# Redesigning a nanobody against a DUF1284 protein

The starting design is a 113-residue nanobody, modelled with its CDR loops and part of its framework against a DUF1284 domain-containing protein from Dethiobacter alkaliphilus.

Target: MLTLRAHHLLCLPRFRGRGYSEEFTANMAAVAKSLSENPRQLVRITDGPDDICDFCPHLNNRQCVNARNVKKRDRQVLAFLGLQAGESREYAFLQQRLHALKGAAFQKCCADCGWLDLCLSFAEA

Starting nanobody: EVQLVESGGGVVQPGGSLRLSCVASRITFDYYYIAWYRQTPGNQRDWLATILSGGITAYADSVKGRFTVSRDNAKNTVYLQMNSLRPEDTALYYCRDRYGKYWGQGTLVTVSS

Predicted complex (target, then binder):
């Protein structure tokens, strides 16, 4: 069962093959493909480092270098979903709920994300 | 601290196959990220393949279709099956987990006619 930090739920459907490195982009694409092909799989939601962080170049000594900002995003997404860290839900259920997270609310959750401009270009596309 | 040991390297002709092993002495692989890298002298280590939680795999374009990563949880081992080997695959091969900060000794693969 994949473990995903909550704000990665916003990034995964918007991923278009851009990232920090070939390792990051290939691993992210593989995760996104698994979730799209089997959307009813359970995922464990967290507000700490997850299975995607394992291939992120910003993970240092098991901690994200941007930990405060990304944890804030995770908590905003968890609050929107009405969930707590550690809960497990079907990926499809989570995405159905997150479909309503748009516009200013989406931008507030993703403030200071280095990929925000790219993600906004594919939003609603 | 997790200790990973690479083995299975050797000398093989072009077009041949080898299977590398990555054994962990202090963790179970049921839920861990393990990735394979290789390095030639004077160059940075190149990422090759990853196995993630749930058995999700990813490959660098340079090895896709020729290399396969797999896990045997009963043996606490991750494998890299290398097929259709080419002289440019000659390198020192390493595995690494999510917790490893340092590289091991690696296992040498030499592909020569």
């Amino acid at each position: 069962m994949l473990t995903l930090r909550a704000h990665h739920l916003l990034c995964l459907p918007r991923f278009r093959g851009r990232g920090y490195s070939e390792e990051f982009t290939a691993n992210m694409a593989a995760v996104a493909k698994s979730l799209s092909e089997n959307p009813r799989q359970l995922v464990r939601i967290t507000d700490g480092p997850d299975d995607i962080c394992d291939f992120c170049p910003h993970l240092n000594n098991r901690q994200c270098v941007n930990a405060r900002n990304v944890k804030k995003r995770d908590r905003q997404v968890l609050a929107f979903l009405g969930l707590q860290a550690g809960e497990s839900r079907e990926y499809a259920f989570l995405q159905q709920r997150l479909h309503a997270l748009k516009g200013a609310a989406f931008q507030k959750c993703c403030a200071d994300c280095g990929w925000l401009d790219l993600c906004l270009s594919f939003a609603e596309a | 601290e997790v200790q990973l040991v690479e083995s299975g390297g050797g000398v093989v002709q072009p077009g041949g196959s080898l299977r590398l092993s990555c054994v962990a002495s202090r963790i179970t692989f049921d839920y861990y990220y393990i990735a394979w890298y290789r390095q030639t002298p004077g160059n940075q280590r190149d990422w090759l393949a990853t196995i993630l939680s749930g058995g999700i795999t990813a490959y660098a374009d340079s090895v896709k279709g020729r290399f396969t990563v797999s896990r045997d949880n009963a043996k606490n081992t991750v494998y890299l099956q290398m097929n259709s080997l080419r002289p440019e695959d000659t390198a020192l091969y390493y595995c690494r987990d999510r917790y490893g900060k340092y590289w091991g000794q690696g296992t040498l693969v030499t592909v020569s006619s």

Numbering is sequential, not by an antibody scheme. The nanobody's Tyr37, Trp47, Thr50, Ile56 and Ala58 line a helical stretch of the target from Glu22 to Ser34. Its Tyr33, Leu52, Ser53 and Arg98 meet a neighboring patch formed by target Asp51, Asp54 and Phe55.

Every structure and binding outcome here is predicted, and none is measured. All changes are to the nanobody, and each design is built on and compared with the best so far, called the working design.

## Design 1

Q: Tyr33 hydrogen-bonds to target Glu23 and rests on Asp54 and Phe55, Arg98 forms salt bridges with target Asp51 and Asp54, and Tyr99 touches target Arg62. What do Y33F, R98F and Y99L do?

A: Predicted affinity decreases sharply, and no reliable pose emerges. Removing hydroxyls and a positive charge probably leaves the target's acidic groups short of partners.

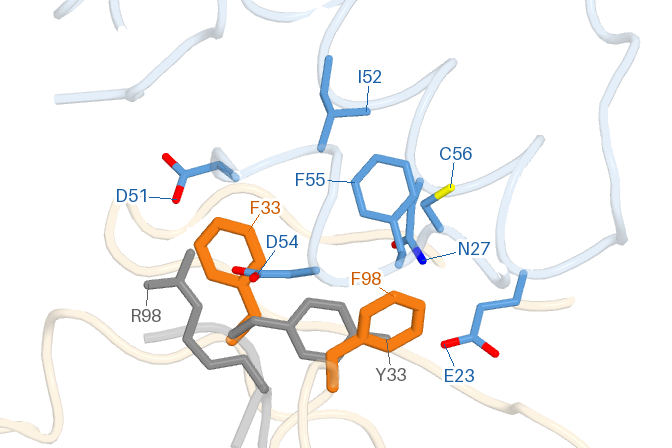
Y33F and R98F overlaid on the earlier pose near target Glu23, Asp51 and Asp54, with old side chains gray, new ones orange and target residues blue. These views use one predicted model apiece and draw its polar contacts as dashes; only those that persist from model to model count as bonds in the text.

## Design 2

Q: Ala35 grazes target Glu23, Leu52 lies against target Phe55, and Ile56 covers target Leu2, Ala30, Val31 and Ser34. How do A35I, L52I and I56Q fare?

A: The design comes out far behind in the prediction, without a dependable placement. Glutamine's polar amide may suit that largely nonpolar patch badly, though the other changes could also contribute.

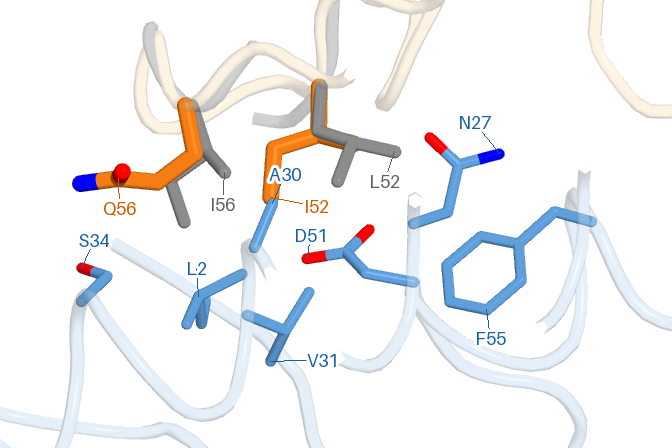
I56Q and L52I overlaid on the earlier pose near target Leu2, Val31 and Phe55.

## Design 3

Q: Ser53 hydrogen-bonds to target Asp51, Tyr59 brushes target Ala26, and Tyr99 touches target Arg62. What follows from S53R, Y59F and Y99F?

A: Computed binding holds about level, so the working design stays. Arg53 forms a salt bridge with Asp51, perhaps merely replacing the old hydrogen bond. Both phenylalanines keep the tyrosines' contacts, suggesting that those hydroxyls add little.

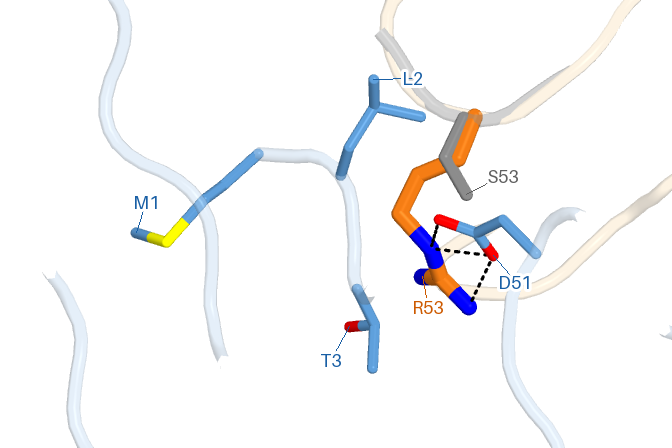
S53R beside target Met1, Leu2, Thr3 and Asp51.

## Design 4

Q: Tyr31 has no lasting target contact, while Leu52, Ser53 and Tyr99 meet target Phe55, Asp51 and Arg62, respectively. What about Y31R, L52F, S53E and Y99K?

A: This is a much poorer predicted binder, with an uncertain pose. Charge repulsion is plausible, since Glu53 would face Asp51 and Lys99 would face Arg62.

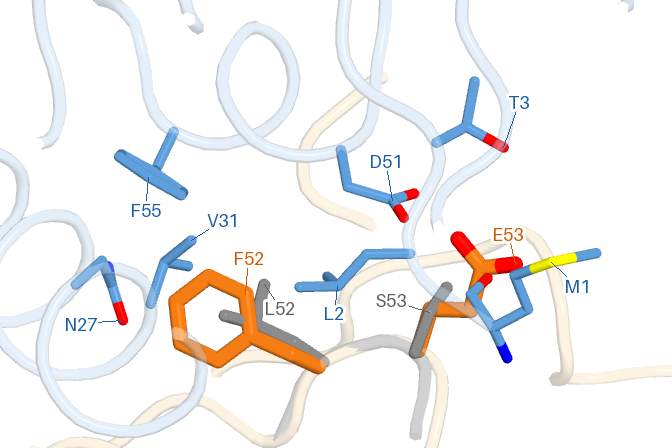
L52F and S53E overlaid on the earlier pose near target Asp51 and Phe55.

## Design 5

Q: Ser53 bonds to target Asp51, Thr57 skims target Ala30, and Tyr99 meets target Arg62. How does the design respond to S53K, T57V and Y99F?

A: Computed binding goes down steeply, and the placement is unresolved. Y99F was tolerated in design 3, so suspicion falls on Lys53 or Val57, but the contacts offer no explanation.

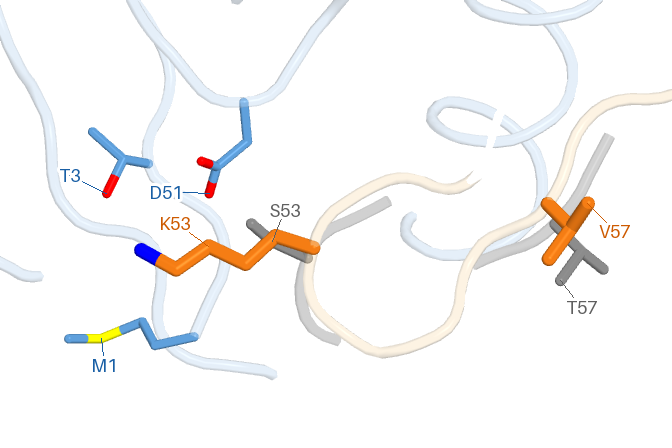
S53K and T57V, with target Met1, Thr3 and Asp51.

## Design 6

Q: Tyr33 touches target Glu23, Asp54 and Phe55, Leu52 shares Phe55, and Tyr99 meets target Arg62. What happens with Y33W, L52F and Y99R?

A: The prediction puts it far behind, with no trustworthy pose. Larger rings may crowd Phe55, and Arg99 would bring like charge toward Arg62.

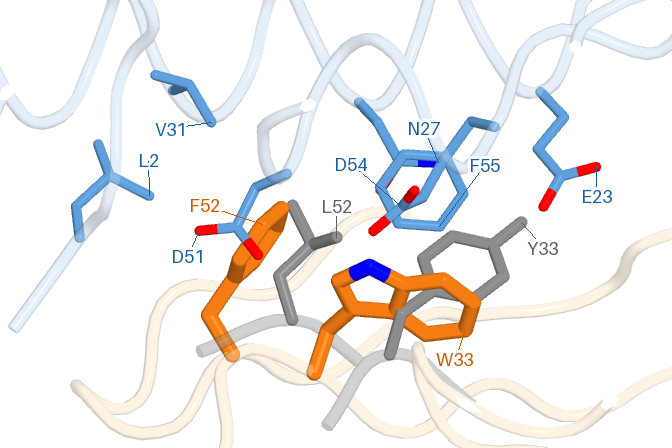
L52F and Y33W near target Glu23, Asp54 and Phe55.

## Design 7

Q: Tyr33 bonds to target Glu23, Ala58 sits against target Ala26 and Asn27, and Arg98 pairs with target Asp51 and Asp54. Where do Y33N, A58M and R98N lead?

A: Predicted affinity decreases greatly, leaving the binding mode unclear. Methionine may be too bulky against the helix, and Asn98 cannot form salt bridges.

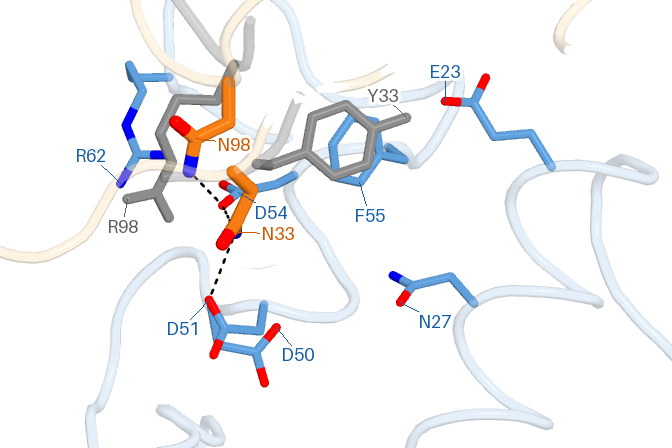
Y33N and R98N near target Glu23, Asp51 and Asp54.

## Design 8

Q: Tyr31 lacks a steady partner, Leu52 and Ile56 cover target Phe55 and the Leu2 patch, and Arg98 pairs with the target's aspartates. What do Y31I, L52Q, I56V and R98N bring?

A: The result is a far poorer predicted binder that finds no settled position. It probably sacrifices nonpolar packing and charge pairing together.

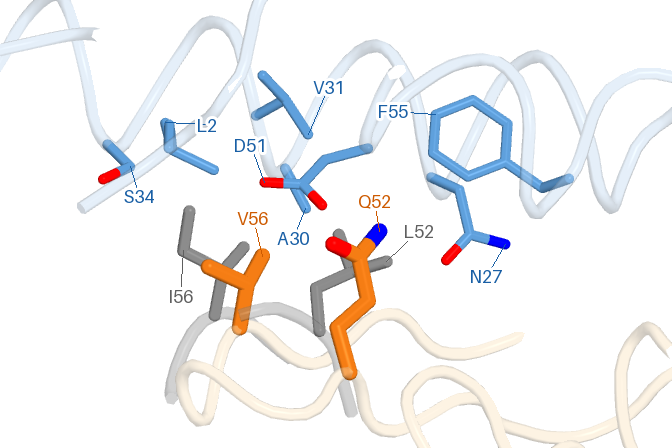
I56V and L52Q near target Leu2, Val31 and Phe55.

## Design 9

Q: Tyr33 reaches target Glu23, Ala58 abuts target Ala26 and Asn27, Arg98 pairs with target Asp51 and Asp54, and Tyr99 touches target Arg62. How do Y33H, A58K, R98K and Y99W compare?

A: Computed binding goes far down, with no convincing pose. Lys58 may lack room, and Lys98 keeps arginine's charge without its broad hydrogen-bonding head.

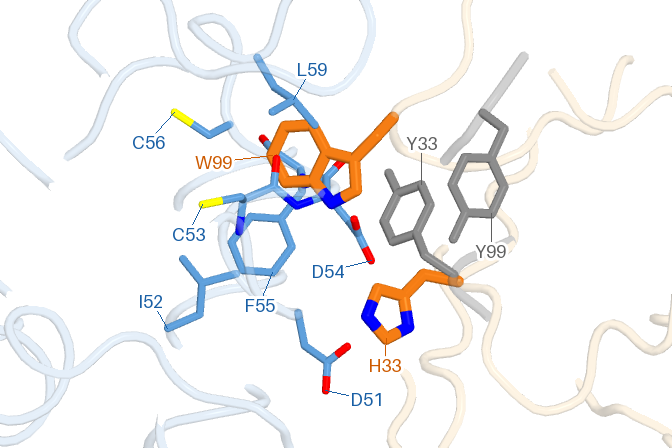
Y33H and Y99W overlaid on the earlier pose near target Asp54, Phe55 and Leu59.

## Design 10

Q: Ile56 and Ala58 lie along the target helix between Ala26 and Ser34, while Gly100 makes no regular contact. What is the effect of I56T, A58G and G100S?

A: The design falls far behind in the prediction, and its pose is doubtful. Trimming the side chains at 56 and 58 likely removes useful nonpolar contact.

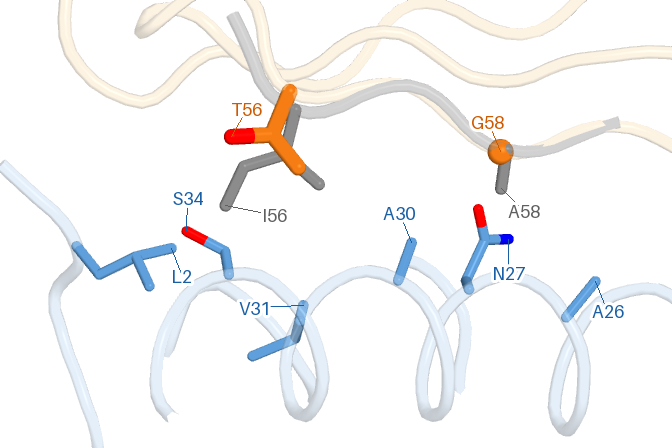
I56T and A58G overlaid on the earlier pose near target Ala26, Asn27 and Ala30.

## Design 11

Q: Tyr32 has no steady contact, Tyr33 touches target Glu23, Asp54 and Phe55, Ser53 bonds to target Asp51, and Tyr99 meets target Arg62. What do Y32E, Y33N, S53P and Y99W do?

A: Predicted affinity increases, and this becomes the working design. Trp99 spreads over target Pro49, Asp50, Cys53, Asp54, Leu59 and Arg62, and its backbone hydrogen-bonds to Asp54. Asn33 bonds to Asp51 and Asp54, Pro53 rests on target Met1 and Asp51, and Glu32 finds no steady partner.

The salt bridges also rearrange. The nanobody's Arg96 now pairs with Glu23 and Asp54, while Arg98 keeps only Asp51. Broader packing and this new network probably explain the gain, though no change can be credited alone. Y33N and Y99W each appeared in a losing design, so their company evidently matters.

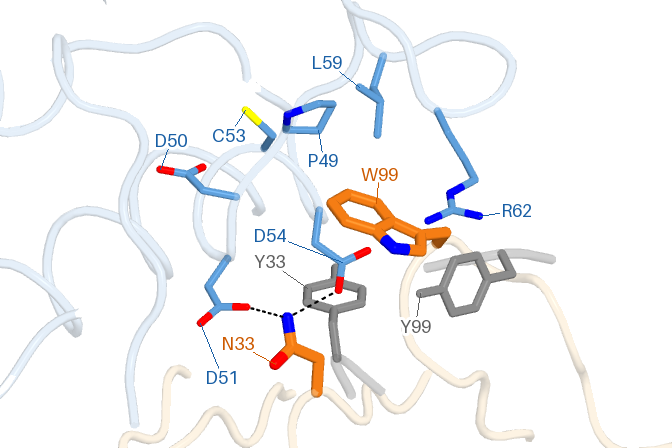
Y99W and Y33N near target Pro49, Asp51, Asp54, Leu59 and Arg62.

## Design 12

Q: Ile56 now touches target Leu2, Ala30 and Ser34, Ala58 meets target Ala26 and Asn27, and Arg96 bridges target Glu23 and Asp54. What follows from I56W, A58M and R96Q?

A: Computed binding goes down heavily, with no reliable placement. Extra bulk may push the helix away, while neutral glutamine gives up the salt bridges.

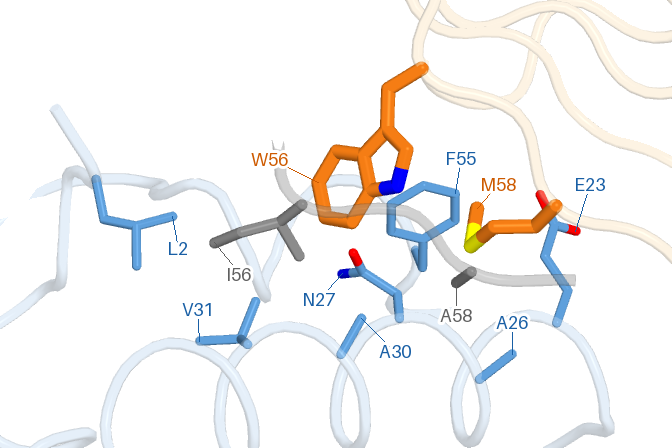
A58M and I56W near target Leu2, Ala26, Asn27 and Ala30.

## Design 13

Q: Pro53 touches target Met1 and Asp51, Ile56 and Ala58 line the target helix, and Arg96 pairs with target Glu23 and Asp54. How do P53I, I56M, A58I and R96S fare?

A: Its pose uncertain, this is a much poorer predicted binder. Ser96 is short and uncharged, and the other replacements, although nonpolar, may have unsuitable shapes.

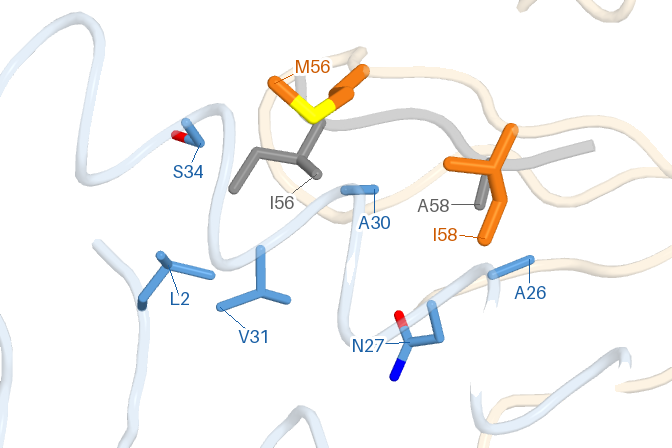
I56M and A58I near target Leu2, Ala26 and Ala30.

## Design 14

Q: Thr50 hydrogen-bonds to target Asn27, Leu52 rests on target Phe55, and Arg98 pairs with target Asp51. What about T50D, L52I and R98K?

A: Predicted affinity decreases markedly, and no clear pose remains. Asp50 would place a negative charge against an already acidic target face, a plausible cost.

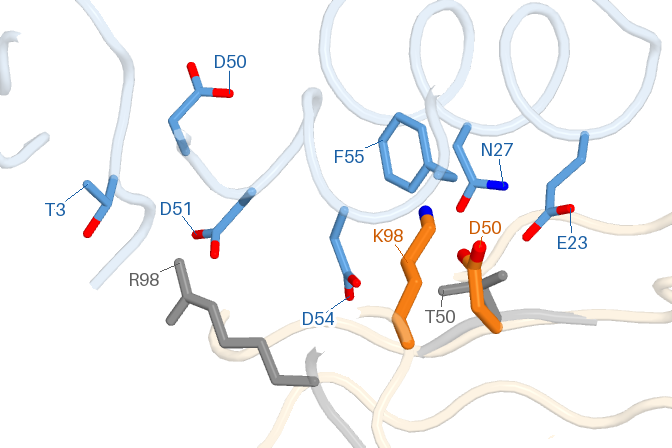
R98K and T50D overlaid on the earlier pose near target Glu23, Asn27 and Asp51.

## Design 15

Q: Tyr31, Gly54 and Gly55 have no consistent contact with the target. What happens with Y31N, G54N and G55D?

A: The design comes out ahead in the prediction and becomes the working design. Asn31 hydrogen-bonds to the backbone of target Met1, and Asn54 to target Gln41, while Asp55 has no steady partner. The small amides probably help by extending the rim of the interface without disturbing its center.

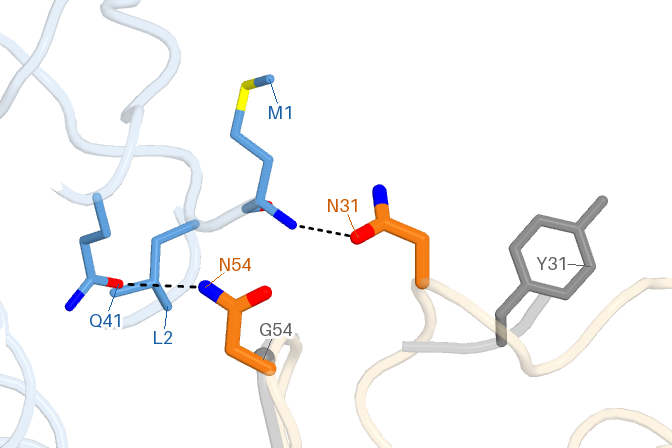
G54N and Y31N beside target Met1, Leu2 and Gln41.

## Design 16

Q: Asn33 bonds to target Asp51 and Asp54, Ile56 and Ala58 line the target helix, and Arg96 bridges target Glu23 and Asp54. Where do N33R, I56H, A58T and R96K lead?

A: Computed binding goes down sharply, without a dependable pose. Positive charge alone is apparently not enough: Arg33 may crowd the network, and His56 and Thr58 may fit the helix poorly.

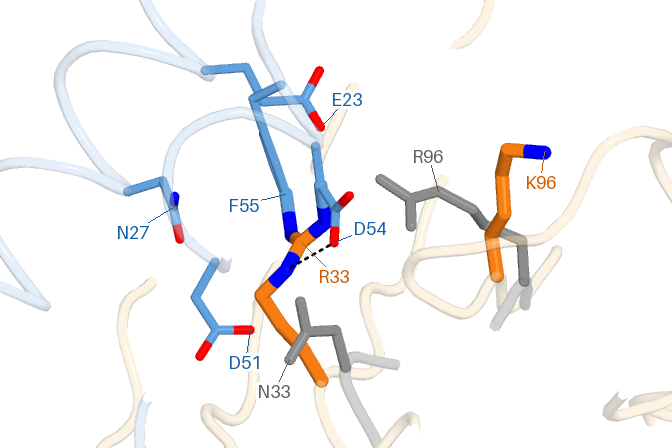
N33R and R96K near target Glu23, Asp51 and Asp54.

## Design 17

Q: Asn31 bonds to target Met1, Leu52 touches target Phe55, and Arg96 and Arg98 pair with target Glu23, Asp54 and Asp51. What do N31K, L52I, R96Y and R98N bring?

A: It comes out far behind in the prediction, although it still docks. Lys31 and Tyr96 have no steady contact, Asn98 merely touches Asp54, and Ile52 meets target Asn27 as well as Phe55. Asn33 gains a bond to the Asp51 backbone, but Tyr37, Pro53 and Trp99 each lose some packing. The missing salt bridges are the likeliest cause.

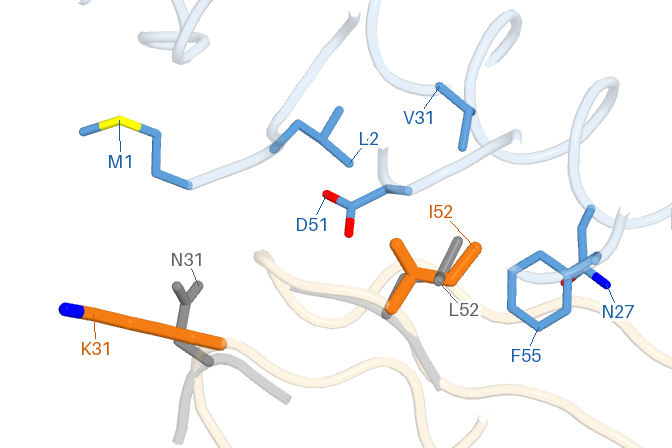
L52I and N31K near target Met1, Asn27 and Phe55.

## Design 18

Q: Asn33 bonds to target Asp51 and Asp54, Leu52 touches target Phe55, Pro53 meets target Met1 and Leu2, and Trp99 covers the target's Pro49 to Arg62 patch. How do N33E, L52S, P53H and W99E compare?

A: Predicted affinity decreases steeply, and the pose is unresolved. The glutamates probably repel the target's aspartates, and much nonpolar surface is removed.

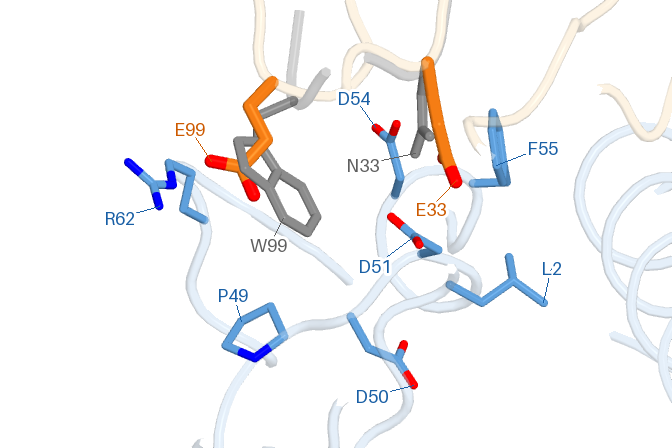
W99E and N33E overlaid on the earlier pose near target Asp50, Asp51 and Asp54.

## What the predictions favor for this target

Design 15 is the best overall, carrying Y32E, Y33N, S53P and Y99W from design 11 along with Y31N, G54N and G55D. It is a far better predicted binder than the start, with moderate confidence in its modelled interface.

Final nanobody: EVQLVESGGGVVQPGGSLRLSCVASRITFDNENIAWYRQTPGNQRDWLATILPNDITAYADSVKGRFTVSRDNAKNTVYLQMNSLRPEDTALYYCRDRWGKYWGQGTLVTVSS

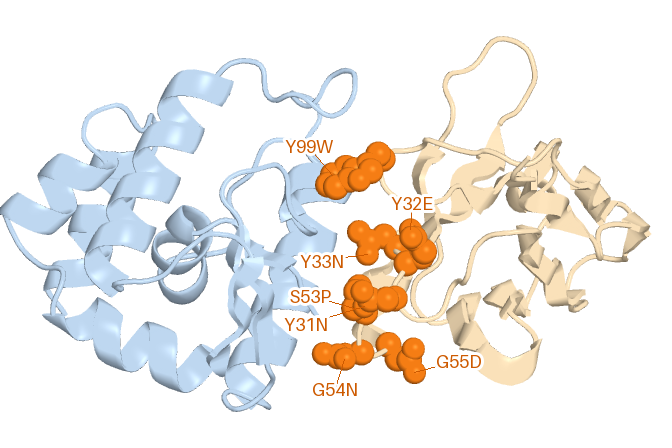
The whole final complex, with the target pale blue, the nanobody pale orange and side chains that differ from the start as orange spheres.

Because changes came in groups, preferences at single positions are inferences. The predictions favor arginines at 96 and 98 and a small amide at 33 to meet target Glu23, Asp51 and Asp54, with a broad tryptophan at 99 covering the adjoining surface. At the rim, they favor Pro53 against target Met1 and Leu2, and asparagines at 31 and 54 as hydrogen-bond partners.

Along the target helix, the favored design retains aromatic Tyr37 and Trp47, hydrogen-bonding Thr50, branched nonpolar Ile56 and small Ala58, with Leu52 on target Phe55. Every design that altered 52, 56, 58, 96 or 98 fell far behind in the prediction, even where the replacement was chemically similar. The predictions thus argue against reshaping this packing, giving up either arginine, or pointing acidic side chains at the target's carboxylates.